Side-chain changes in an antibody Fv against a DUF3227 domain protein

The target was a DUF3227 domain-containing protein from a Candidatus Bathyarchaeota archaeon, and the binder was an antibody Fv. All structures were computed, and every verdict on binding came from a predicted score for the interface, not from a measurement.

Target sequence: MTETEELFNNILIEAIDEGLLILSESGREVVYFHLHNFYGLKKEDIPKNLVTFLNCIRKIFGSGAFVIEKSIIRTLYKKIGLEFSEKEEYDFIKCLDALKEHFRKGL

Starting design: VH: QVQLVQSGAEVKKPGSSVKVSCKASGYTFTDGSMNWVRQAPGQGLEWMGRVKPEDGETDYAEKFKKRVTITADKSTSTAYMELSSLRSEDTAVYYCARPPGGATYLAYWGQGTLVTVSS VL: EIVLTQSPDFQSVTPKEKVTITCSANSAIYFVYWYQQKPDQSPKLWVHGRGRLDSGVPSRFSGSGSGTDFTLTINSLEAEDAATYYCHHANDIPQTFGGGTKVEIK

The predicted pose of the binder on its target:
């Protein structure tokens, strides 16, 4: 793993942490509890296990997961200095992969 | 070679309006927003607002929201800032500025347009 | 609205000495951008949000900070560095600039 990739993953963890705050602090902790206890996934390992994370979120919140996914994407856009559009639909995995590649190329 | 070329200096009376143009070249005009920033003599930089040329959407600083209109004409690759109900404190150099692509840092600046508001 | 407060407003510094400019936000943001402006010129992007220097900016400049406190440093002032420096955020709408810091050679 490159130093640039490690930096992006740390920024992504921060974006997940902040983006989940739309659920409140206690709501966020419930998500992390479920990830750990039912999916074996620790917070620091989320960037390497995005599909598992997404599956967990979608199972917990159903159609409401879209709001959480968008909150995380919005936060990540801001952290890397990109303009975010509230009107667009975002595919969580494709978007994060694209942002990772954009970040690797040196914004 | 991105260039932002603004219209010339203007002298205006209080209560009138001014419309400053900003012609863009050297990039795809619809890539990213066009921002307007002003600077009164001897003062700092003040962000006024922006337009997204692709769809015409705007964001304005609250201070200017009732008096400013920012537009973009895709056919001429030109952005405009119109400020109405001019007052003497609107005397300033008005800049257009933009980021590359979807970024938010203002990498490219026009040469500035002096607007003087006096009786 | 996020207010950026720069300090000092004015700094007269001996050549080759270190210059430190601070930019403080009234609420947490991820980073600021820095611009250099000389008299009768448009501002120039100087430092990007993660401390990356814009093309052509000398390595004696550096940007750092997080949360509410950000710093632009010139580790050995040169005559050509005499200018006014502005911090800027685009974290939220409206975007805002700091009040500026004028640096001159003593």
């Amino acid at each position: 793993m490159t130093e640039t990739e490690e930096l992006f993953n740390n920024i992504l963890i921060e974006a997940i942490d902040e983006g989940l705050l739309i659920l409140s602090e206690s709501g966020r902790e419930v998500v992390y509890f479920h990830l750990h206890n039912f999916y074996g996934l620790k917070k620091e390992d989320i960037p390497k296990n995005l599909v598992t994370f997404l599956n967990c979120i979608r199972k917990i919140f159903g159609s409401g997961a879209f709001v959480i996914e968008k909150s995380i994407i919005r936060t990540l856009y801001k952290k890397i200095g990109l303009e975010f559009s509230e009107k667009e639909e975002y595919d969580f995995i494709k978007c994060l992969d694209a942002l990772k590649e954009h970040f690797r190329k040196g914004l | 070679q991105v260039q932002l070329v603004q219209s010339g200096a203007e002298v205006k009376k209080p209560g009138s309006s001014v419309k400053v143009s900003c012609k863009a070249s050297g990039y795809t005009f619809t890539d990213g927003s066009m921002n307007w920033v002003r600077q009164a003599p001897g003062q700092g930089l003040e962000w006024m607002g922006r337009v997204k040329p692709e769809d015409g959407e705007t964001d304005y600083a609250e201070k200017f929201k009732k008096r400013v209109t920012i537009t973009a004409d895709k056919s001429t690759s030109t952005a405009y800032m119109e400020l109405s109900s001019l007052r003497s404190e609107d005397t300033a150099v008005y800049y257009c500025a933009r980021p590359p692509g979807g970024a938010t840092y203002l990498a490219y600046w026009g040469q500035g347009t002096l607007v003087t508001v006096s009786s | 609205e996020i207010v950026l407060t720069q300090s000092p407003d004015f700094q007269s510094v001996t050549p080759k000495e270190k210059v430190t400019i601070t930019c403080s936000a009234n609420s947490a943001i991820y980073f600021v951008y820095w611009y250099q402006q000389k008299p009768d010129q448009s501002p120039k992007l100087w430092v990007h949000g993660r401390g990356r220097l814009d093309s052509g900016v000398p390595s004696r400049f550096s940007g750092s900070g997080s949360g509410t406190d950000f710093t632009l440093t010139i580790n050995s002032l040169e005559a050509e560095d005499a200018a006014t420096y502005y911090c800027h955020h685009a974290n939220d709408i409206p975007q805002t600039f700091g009040g500026g810091t004028k640096v001159e050679i003593k």

Residues are numbered sequentially along each chain, and those of the binder are marked VH or VL. In the starting design, VH lay along a target loop. VH S33 hydrogen-bonded to target E83, while VH R50 and VH D55 formed salt bridges with E83 and K87, respectively. In CDR-H3, VH G102 and T104 paired their backbones with those of target E83 and G81.

VL faced the neighboring helices. VL Y30 hydrogen-bonded to target E18 and lay against K78 and K79, VL F31 rested on K79 and G81, VL R50 leaned on F103, and VL D92 formed a salt bridge with K78. Each trial was compared with the best design so far, called the reference, which was replaced only when a variant outranked it.

1. VH T104W with VL R50I gave a large predicted loss. The CDR-H3 threonine had made two hydrogen bonds to the backbone of target G81 while fitting against G81, L82 and E83, and the CDR-L2 arginine had covered target F103. The variant could not be placed reliably, so its contacts were unknown. Tryptophan may have been too bulky for so close an approach, but either change could have been responsible.

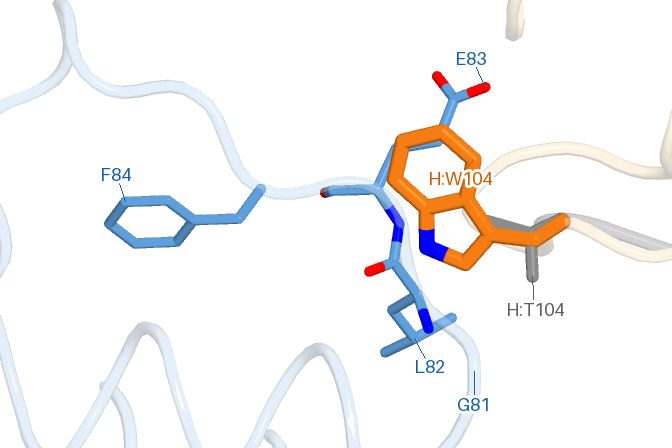
VH T104W overlaid on the earlier pose beside target G81 to F84, with the old side chain gray, the new one orange and target residues blue. Each close-up shows one of several predicted models, with close polar atoms joined by dashes; the text counts only contacts that most of the models share.

2. VL Y30A/F31D was inferior by the score. Alanine still touched target K78 and K79 but lacked the tyrosine's hydrogen bond to E18. Aspartate kept none of the phenylalanine's contacts with K79 and G81. Removing both rings from CDR-L1 probably left too little surface against the target.

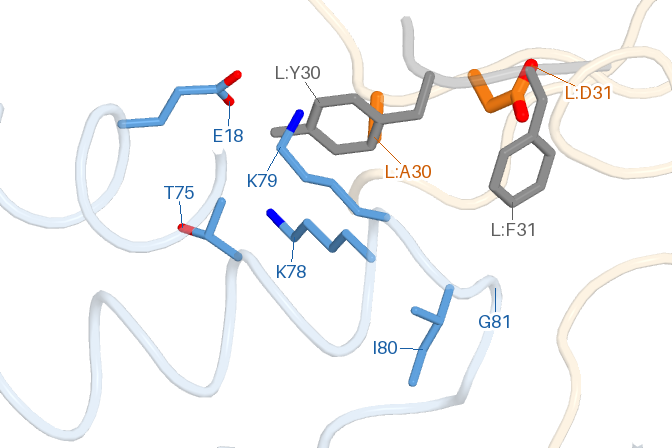
VL Y30A/F31D with target E18, K78, K79 and G81.

3. VH S33D/P99I ranked far lower. The CDR-H1 serine had hydrogen-bonded to target E83, which the CDR-H3 proline only grazed. No dependable pose emerged for the variant. Putting a carboxylate where a hydroxyl had met a glutamate could have caused repulsion, and replacing the proline could have altered the shape of the loop.

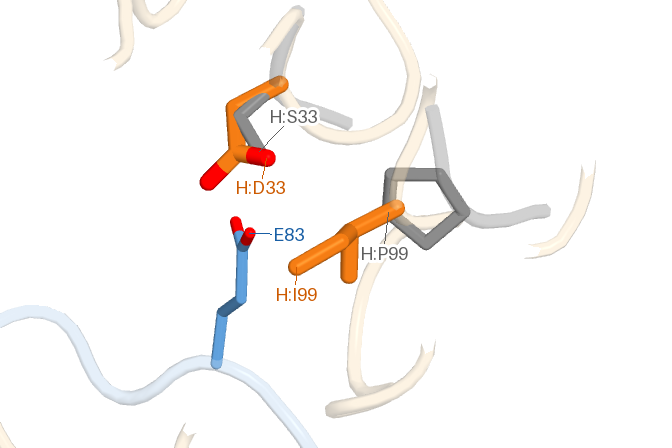
VH S33D/P99I overlaid on the earlier pose, next to target E83.

4. VH G102N with VL Y30H produced a predicted gain and became the reference. The asparagine preserved the glycine's backbone hydrogen bond to target E83. The histidine gave up the tyrosine's contacts with E18 and K78, stayed against K79, and now lay on I11 and hydrogen-bonded to E14. A compact polar ring seemed suited to this mix of nonpolar and charged surface, although its effect was not separated from that of the asparagine.

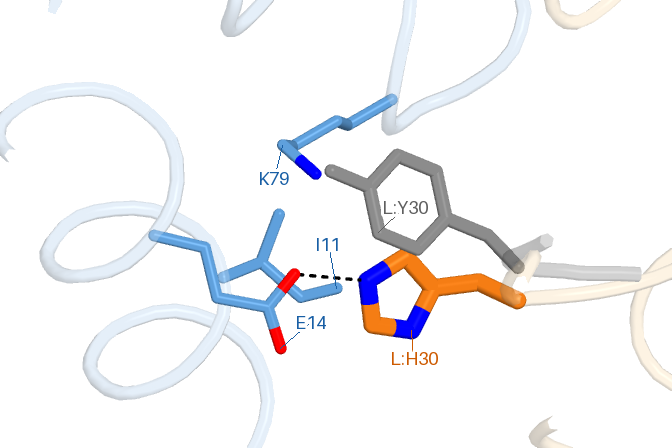
VL Y30H with target I11, E14 and K79, the earlier binder overlaid on the variant's pose.

5. VH D55Y with VL H30I was computed to be strongly unfavorable. In CDR-H2, tyrosine lay against target K87, as the aspartate now did in the reference. Isoleucine retained the histidine's packing on I11 and K79 but could not hydrogen-bond to E14. That missing bond was the likeliest cost, and a new backbone hydrogen bond from VH S33 to target E83 did not compensate.

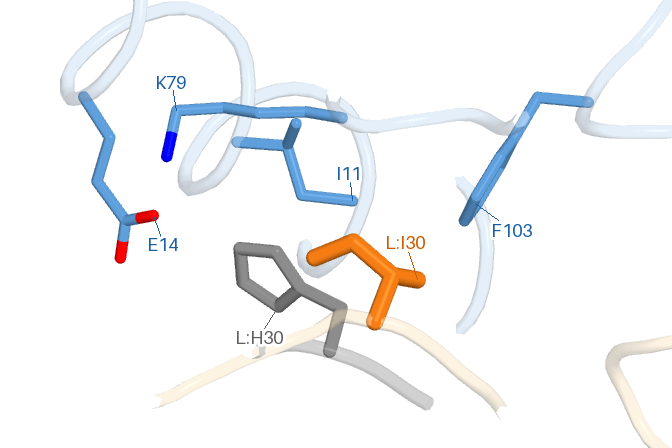
VL H30I with target I11, E14, K79 and F103.

6. VL R52P/D92N ranked lower. Proline settled against target G106, which the CDR-L2 arginine had only brushed, and VL R50 also reached G106. In CDR-L3, however, the neutral asparagine lost the aspartate's salt bridge to target K78. The lost charge pair may have outweighed the added packing, or proline may have constrained its loop.

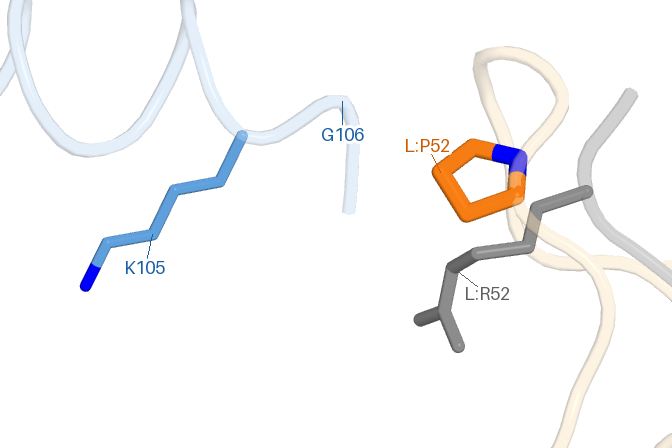
VL R52P beside target K105 and G106.

7. VH E57D with VL N91L was predicted to be very harmful. Neither acid at VH 57 held a lasting contact. The CDR-L3 leucine, like the asparagine, only skimmed target K78 and K79, and it also grazed I80 and G81. Elsewhere, VH N102 and VL F31 gained contacts, but VH T104 left target L82, VL H30 left K79, and VL R50 lost a hydrogen bond to the F103 backbone that it had made in the reference. The changed residues' own contacts did not explain so large a loss, which may have reflected this wider shift.

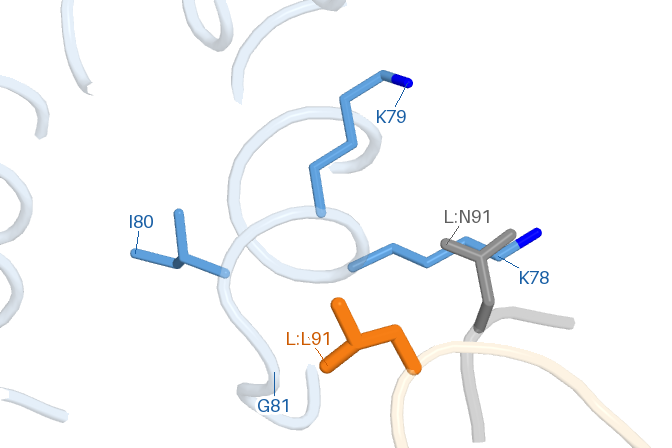
VL N91L with target K78, K79, I80 and G81.

8. VH D55W with VL N91R was superior by the score and was carried forward. Tryptophan replaced aspartate against target K87, offering a broad ring to the lysine's aliphatic chain. Arginine reached much farther than asparagine, lying along target K78 and K79 and forming a salt bridge with E18. That pairing plausibly helped, despite the nearby positive charge of K79. VH S33 also gained a backbone hydrogen bond to target E83.

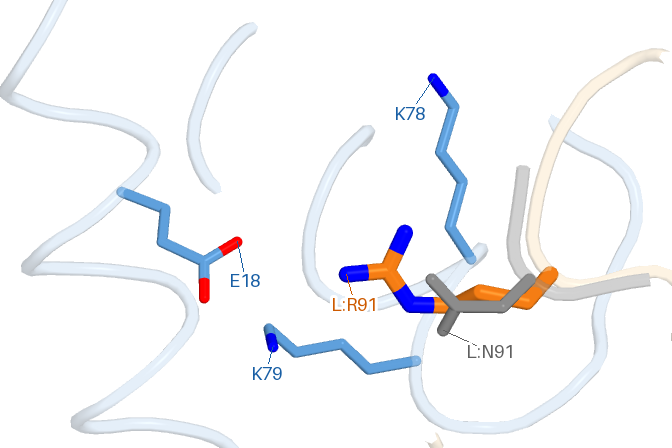
VL N91R with target E18, K78 and K79.

9. VH G32K with VL R50T led to a large predicted loss. The CDR-H1 lysine found no stable partner where glycine had lightly touched target E83. Threonine lost both the arginine's packing on target F103 and its hydrogen bond to that residue's backbone, presumably for lack of reach. VL F31 picked up F103 and L107 but left G81, and VL R91 came away from K78.

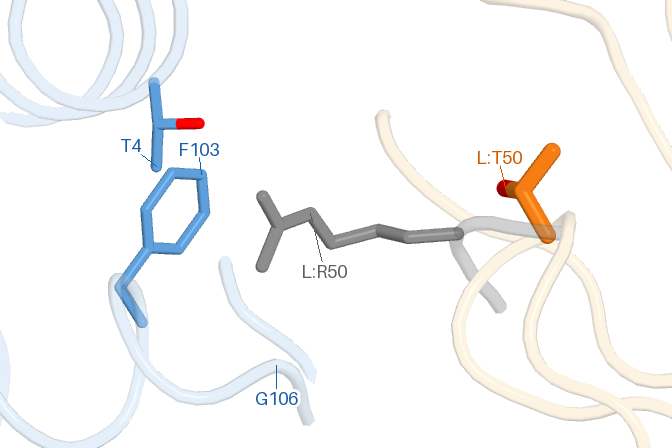
VL R50T with target T4, F103 and G106.

10. VH S33H/A103F was computed to be unfavorable. In CDR-H3, phenylalanine packed on target L82, H102 and L107, where alanine had made only glancing contact with the loop. Histidine lay against target E83 but lost both of the serine's hydrogen bonds, and VH K52 lost one to the backbone of target F84. The new nonpolar contact apparently did not make up for the weakened polar network.

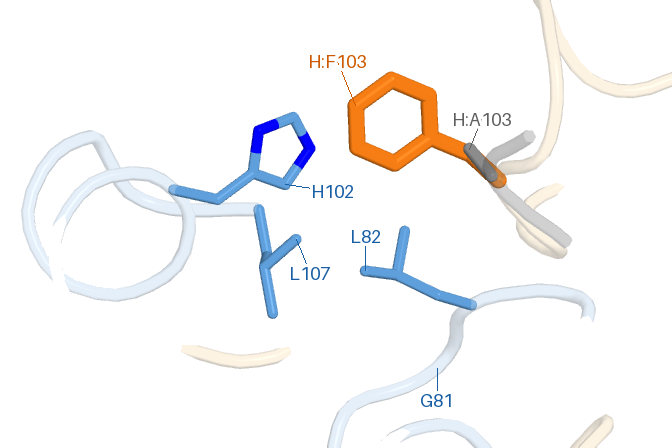
VH A103F among target G81, L82, H102 and L107.

11. VH W55N with VL R91N was inferior by the score. Asparagine at VH 55 hardly reached target K87, and asparagine at VL 91 lost the E18 salt bridge and most contact with K78 and K79. VL D92 recovered its salt bridge to target K78, while VH S33 lost its backbone bond to E83. The result supported the tryptophan and arginine as a pair without showing which mattered more.

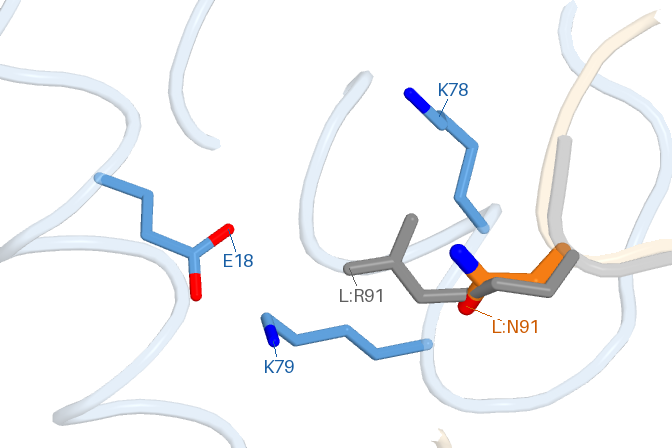
VL R91N with target E18, K78 and K79.

12. VH S33G with VL F31Y registered a predicted loss. Tyrosine kept the phenylalanine's current contacts with target I80 and G81 and added K79 and L107. Glycine lost both hydrogen bonds to E83. VH K52 and VH N102 made new bonds to that glutamate, but hydrogen bonds to the target F84 and G106 backbones disappeared. The missing serine was a plausible cause, leaving the merit of tyrosine undecided.

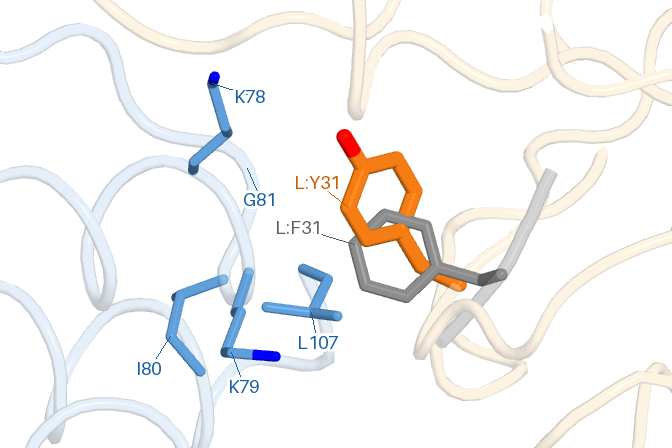
VL F31Y with target K79, I80, G81 and L107.

13. VH E54K/P100A was predicted to be helpful, and the variant became the reference. The CDR-H2 glutamate had made no lasting contact, whereas lysine formed a salt bridge with target E88. Nearby, VH W55 gained a hydrogen bond to E88 and VH E57 settled on S85, though VL R52 lost its bond to the G106 backbone. Charge reversal opposite an acid was the most direct explanation. Neither residue at VH 100 engaged the target, but an effect on CDR-H3 shape remained possible.

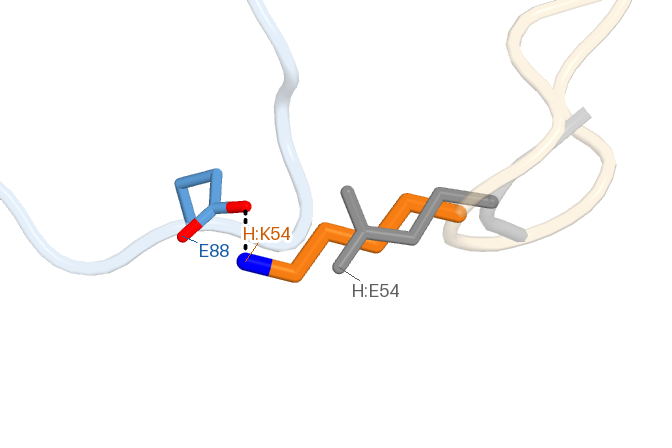
VH E54K beside target E88.

14. VH W55D with VL H30D ranked lower. Aspartate at VH 55 lost the tryptophan's hydrogen bond to target E88 and scarcely touched K87. Aspartate at VL 30 formed a salt bridge with target K79, but it gave up I11 and the E14 hydrogen bond, and sat close to the negative charges of E14 and E18. Repulsion from those two acids may have offset the new ion pair.

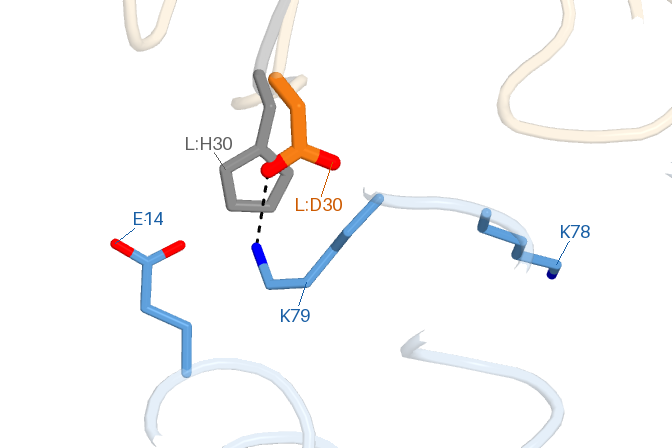
VL H30D with target E14, K78 and K79, the earlier binder overlaid on the variant's pose.

15. VL F31P/R52K was far inferior by the score. Phenylalanine had by now spanned target I80 and L107, whereas proline touched I80 and G81. Lysine kept the arginine's charge but not its hydrogen bond to the target K105 backbone. VL H30 also lost its contacts with I11 and E14, suggesting that the adjacent proline had distorted CDR-L1.

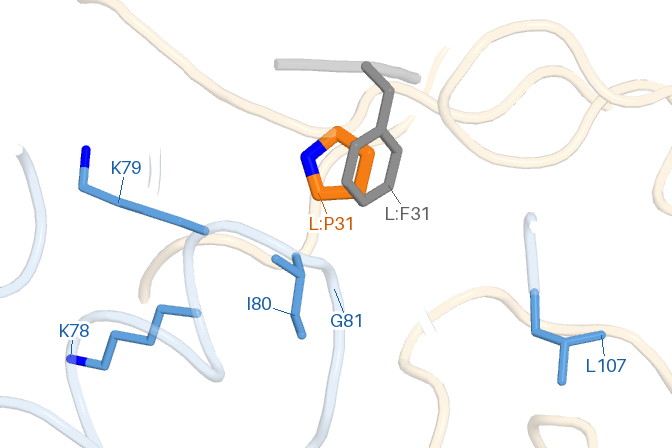
VL F31P with target K79, I80, G81 and L107.

16. VH T104S with VL F31D brought a steep predicted loss. Serine preserved both hydrogen bonds to target G81 but, lacking threonine's methyl group, no longer packed on L82 and E83. Aspartate again made no stable contact, abandoning target I80 and L107. Both changes removed nonpolar contact, which probably mattered even with the hydrogen bonds intact.

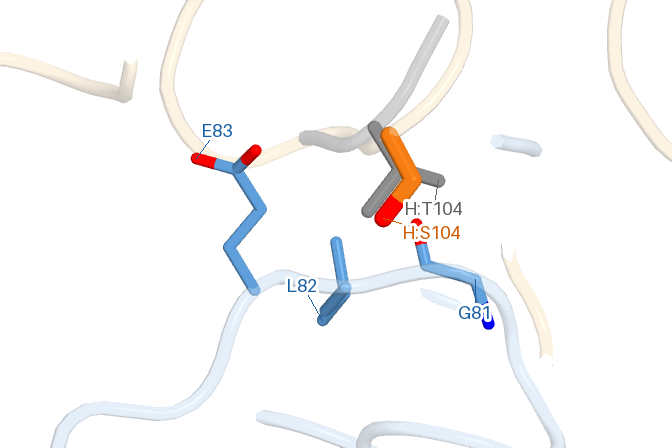
VH T104S against target G81, L82 and E83.

17. VL G49D/R50P was predicted to be harmful. In CDR-L2, aspartate rested on target L107, which glycine had only grazed. Proline lost the arginine's hydrogen bond to the F103 backbone and its packing on F103, G106 and L107. VL R52 gained contact with G106, apparently too little to replace the long side chain across the end of the target.

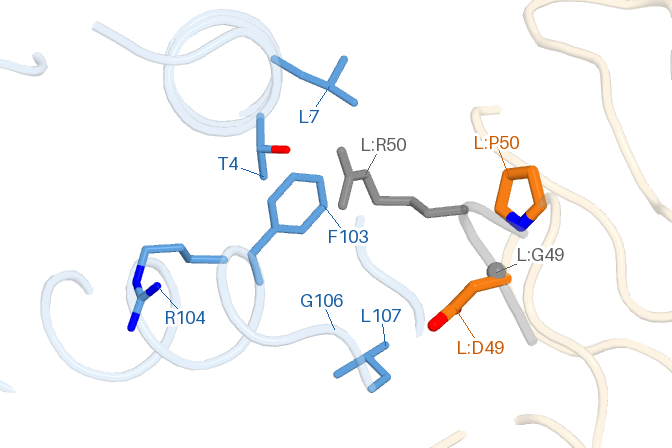
VL G49D/R50P with target F103, G106 and L107.

The best design came from trial 13 and carried VH E54K/D55W/P100A/G102N and VL Y30H/N91R. It ranked far higher than the start, and its interface was predicted with confidence.

Final design: VH: QVQLVQSGAEVKKPGSSVKVSCKASGYTFTDGSMNWVRQAPGQGLEWMGRVKPKWGETDYAEKFKKRVTITADKSTSTAYMELSSLRSEDTAVYYCARPAGNATYLAYWGQGTLVTVSS VL: EIVLTQSPDFQSVTPKEKVTITCSANSAIHFVYWYQQKPDQSPKLWVHGRGRLDSGVPSRFSGSGSGTDFTLTINSLEAEDAATYYCHHARDIPQTFGGGTKVEIK

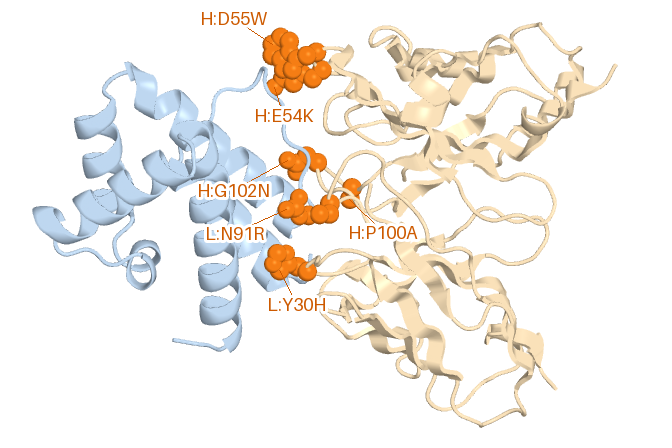
The whole final complex, with the target pale blue, the binder pale orange and side chains that differ from the start as orange spheres.

Since changes always came in pairs, the preferences at single positions were inferences. Along the target loop from G81 to E88, the predictions favored backbone pairing by VH N102 and T104, with threonine supplying both a hydroxyl and close packing. Target E83 was best served by the small hydroxyl side chain of VH S33, alongside the salt bridge from VH R50. Farther along, the preferred arrangement had a positive charge at VH 54 facing target E88 and a tryptophan at VH 55 that could both cover K87 and hydrogen-bond to E88. VH K52 and E57 added hydrogen bonds to the intervening stretch.

On the helical side, the predictions favored a polar ring at VL 30 between target I11, E14 and K79, an aromatic ring at VL 31 against I80 and L107, and a long cation at VL 91 reaching E18. Arginines at VL 50 and 52 bonded to the backbone near the target's C-terminus, the former also covering F103. The variants to avoid, by these predictions, were those with acids at VH 33, VL 30 or VL 31, prolines at VL 31, 50 or 52, a shorter side chain at VL 50, or a larger or smaller one at VH 33 or 104. Added packing was generally not rewarded when it came at the cost of established hydrogen bonds or salt bridges.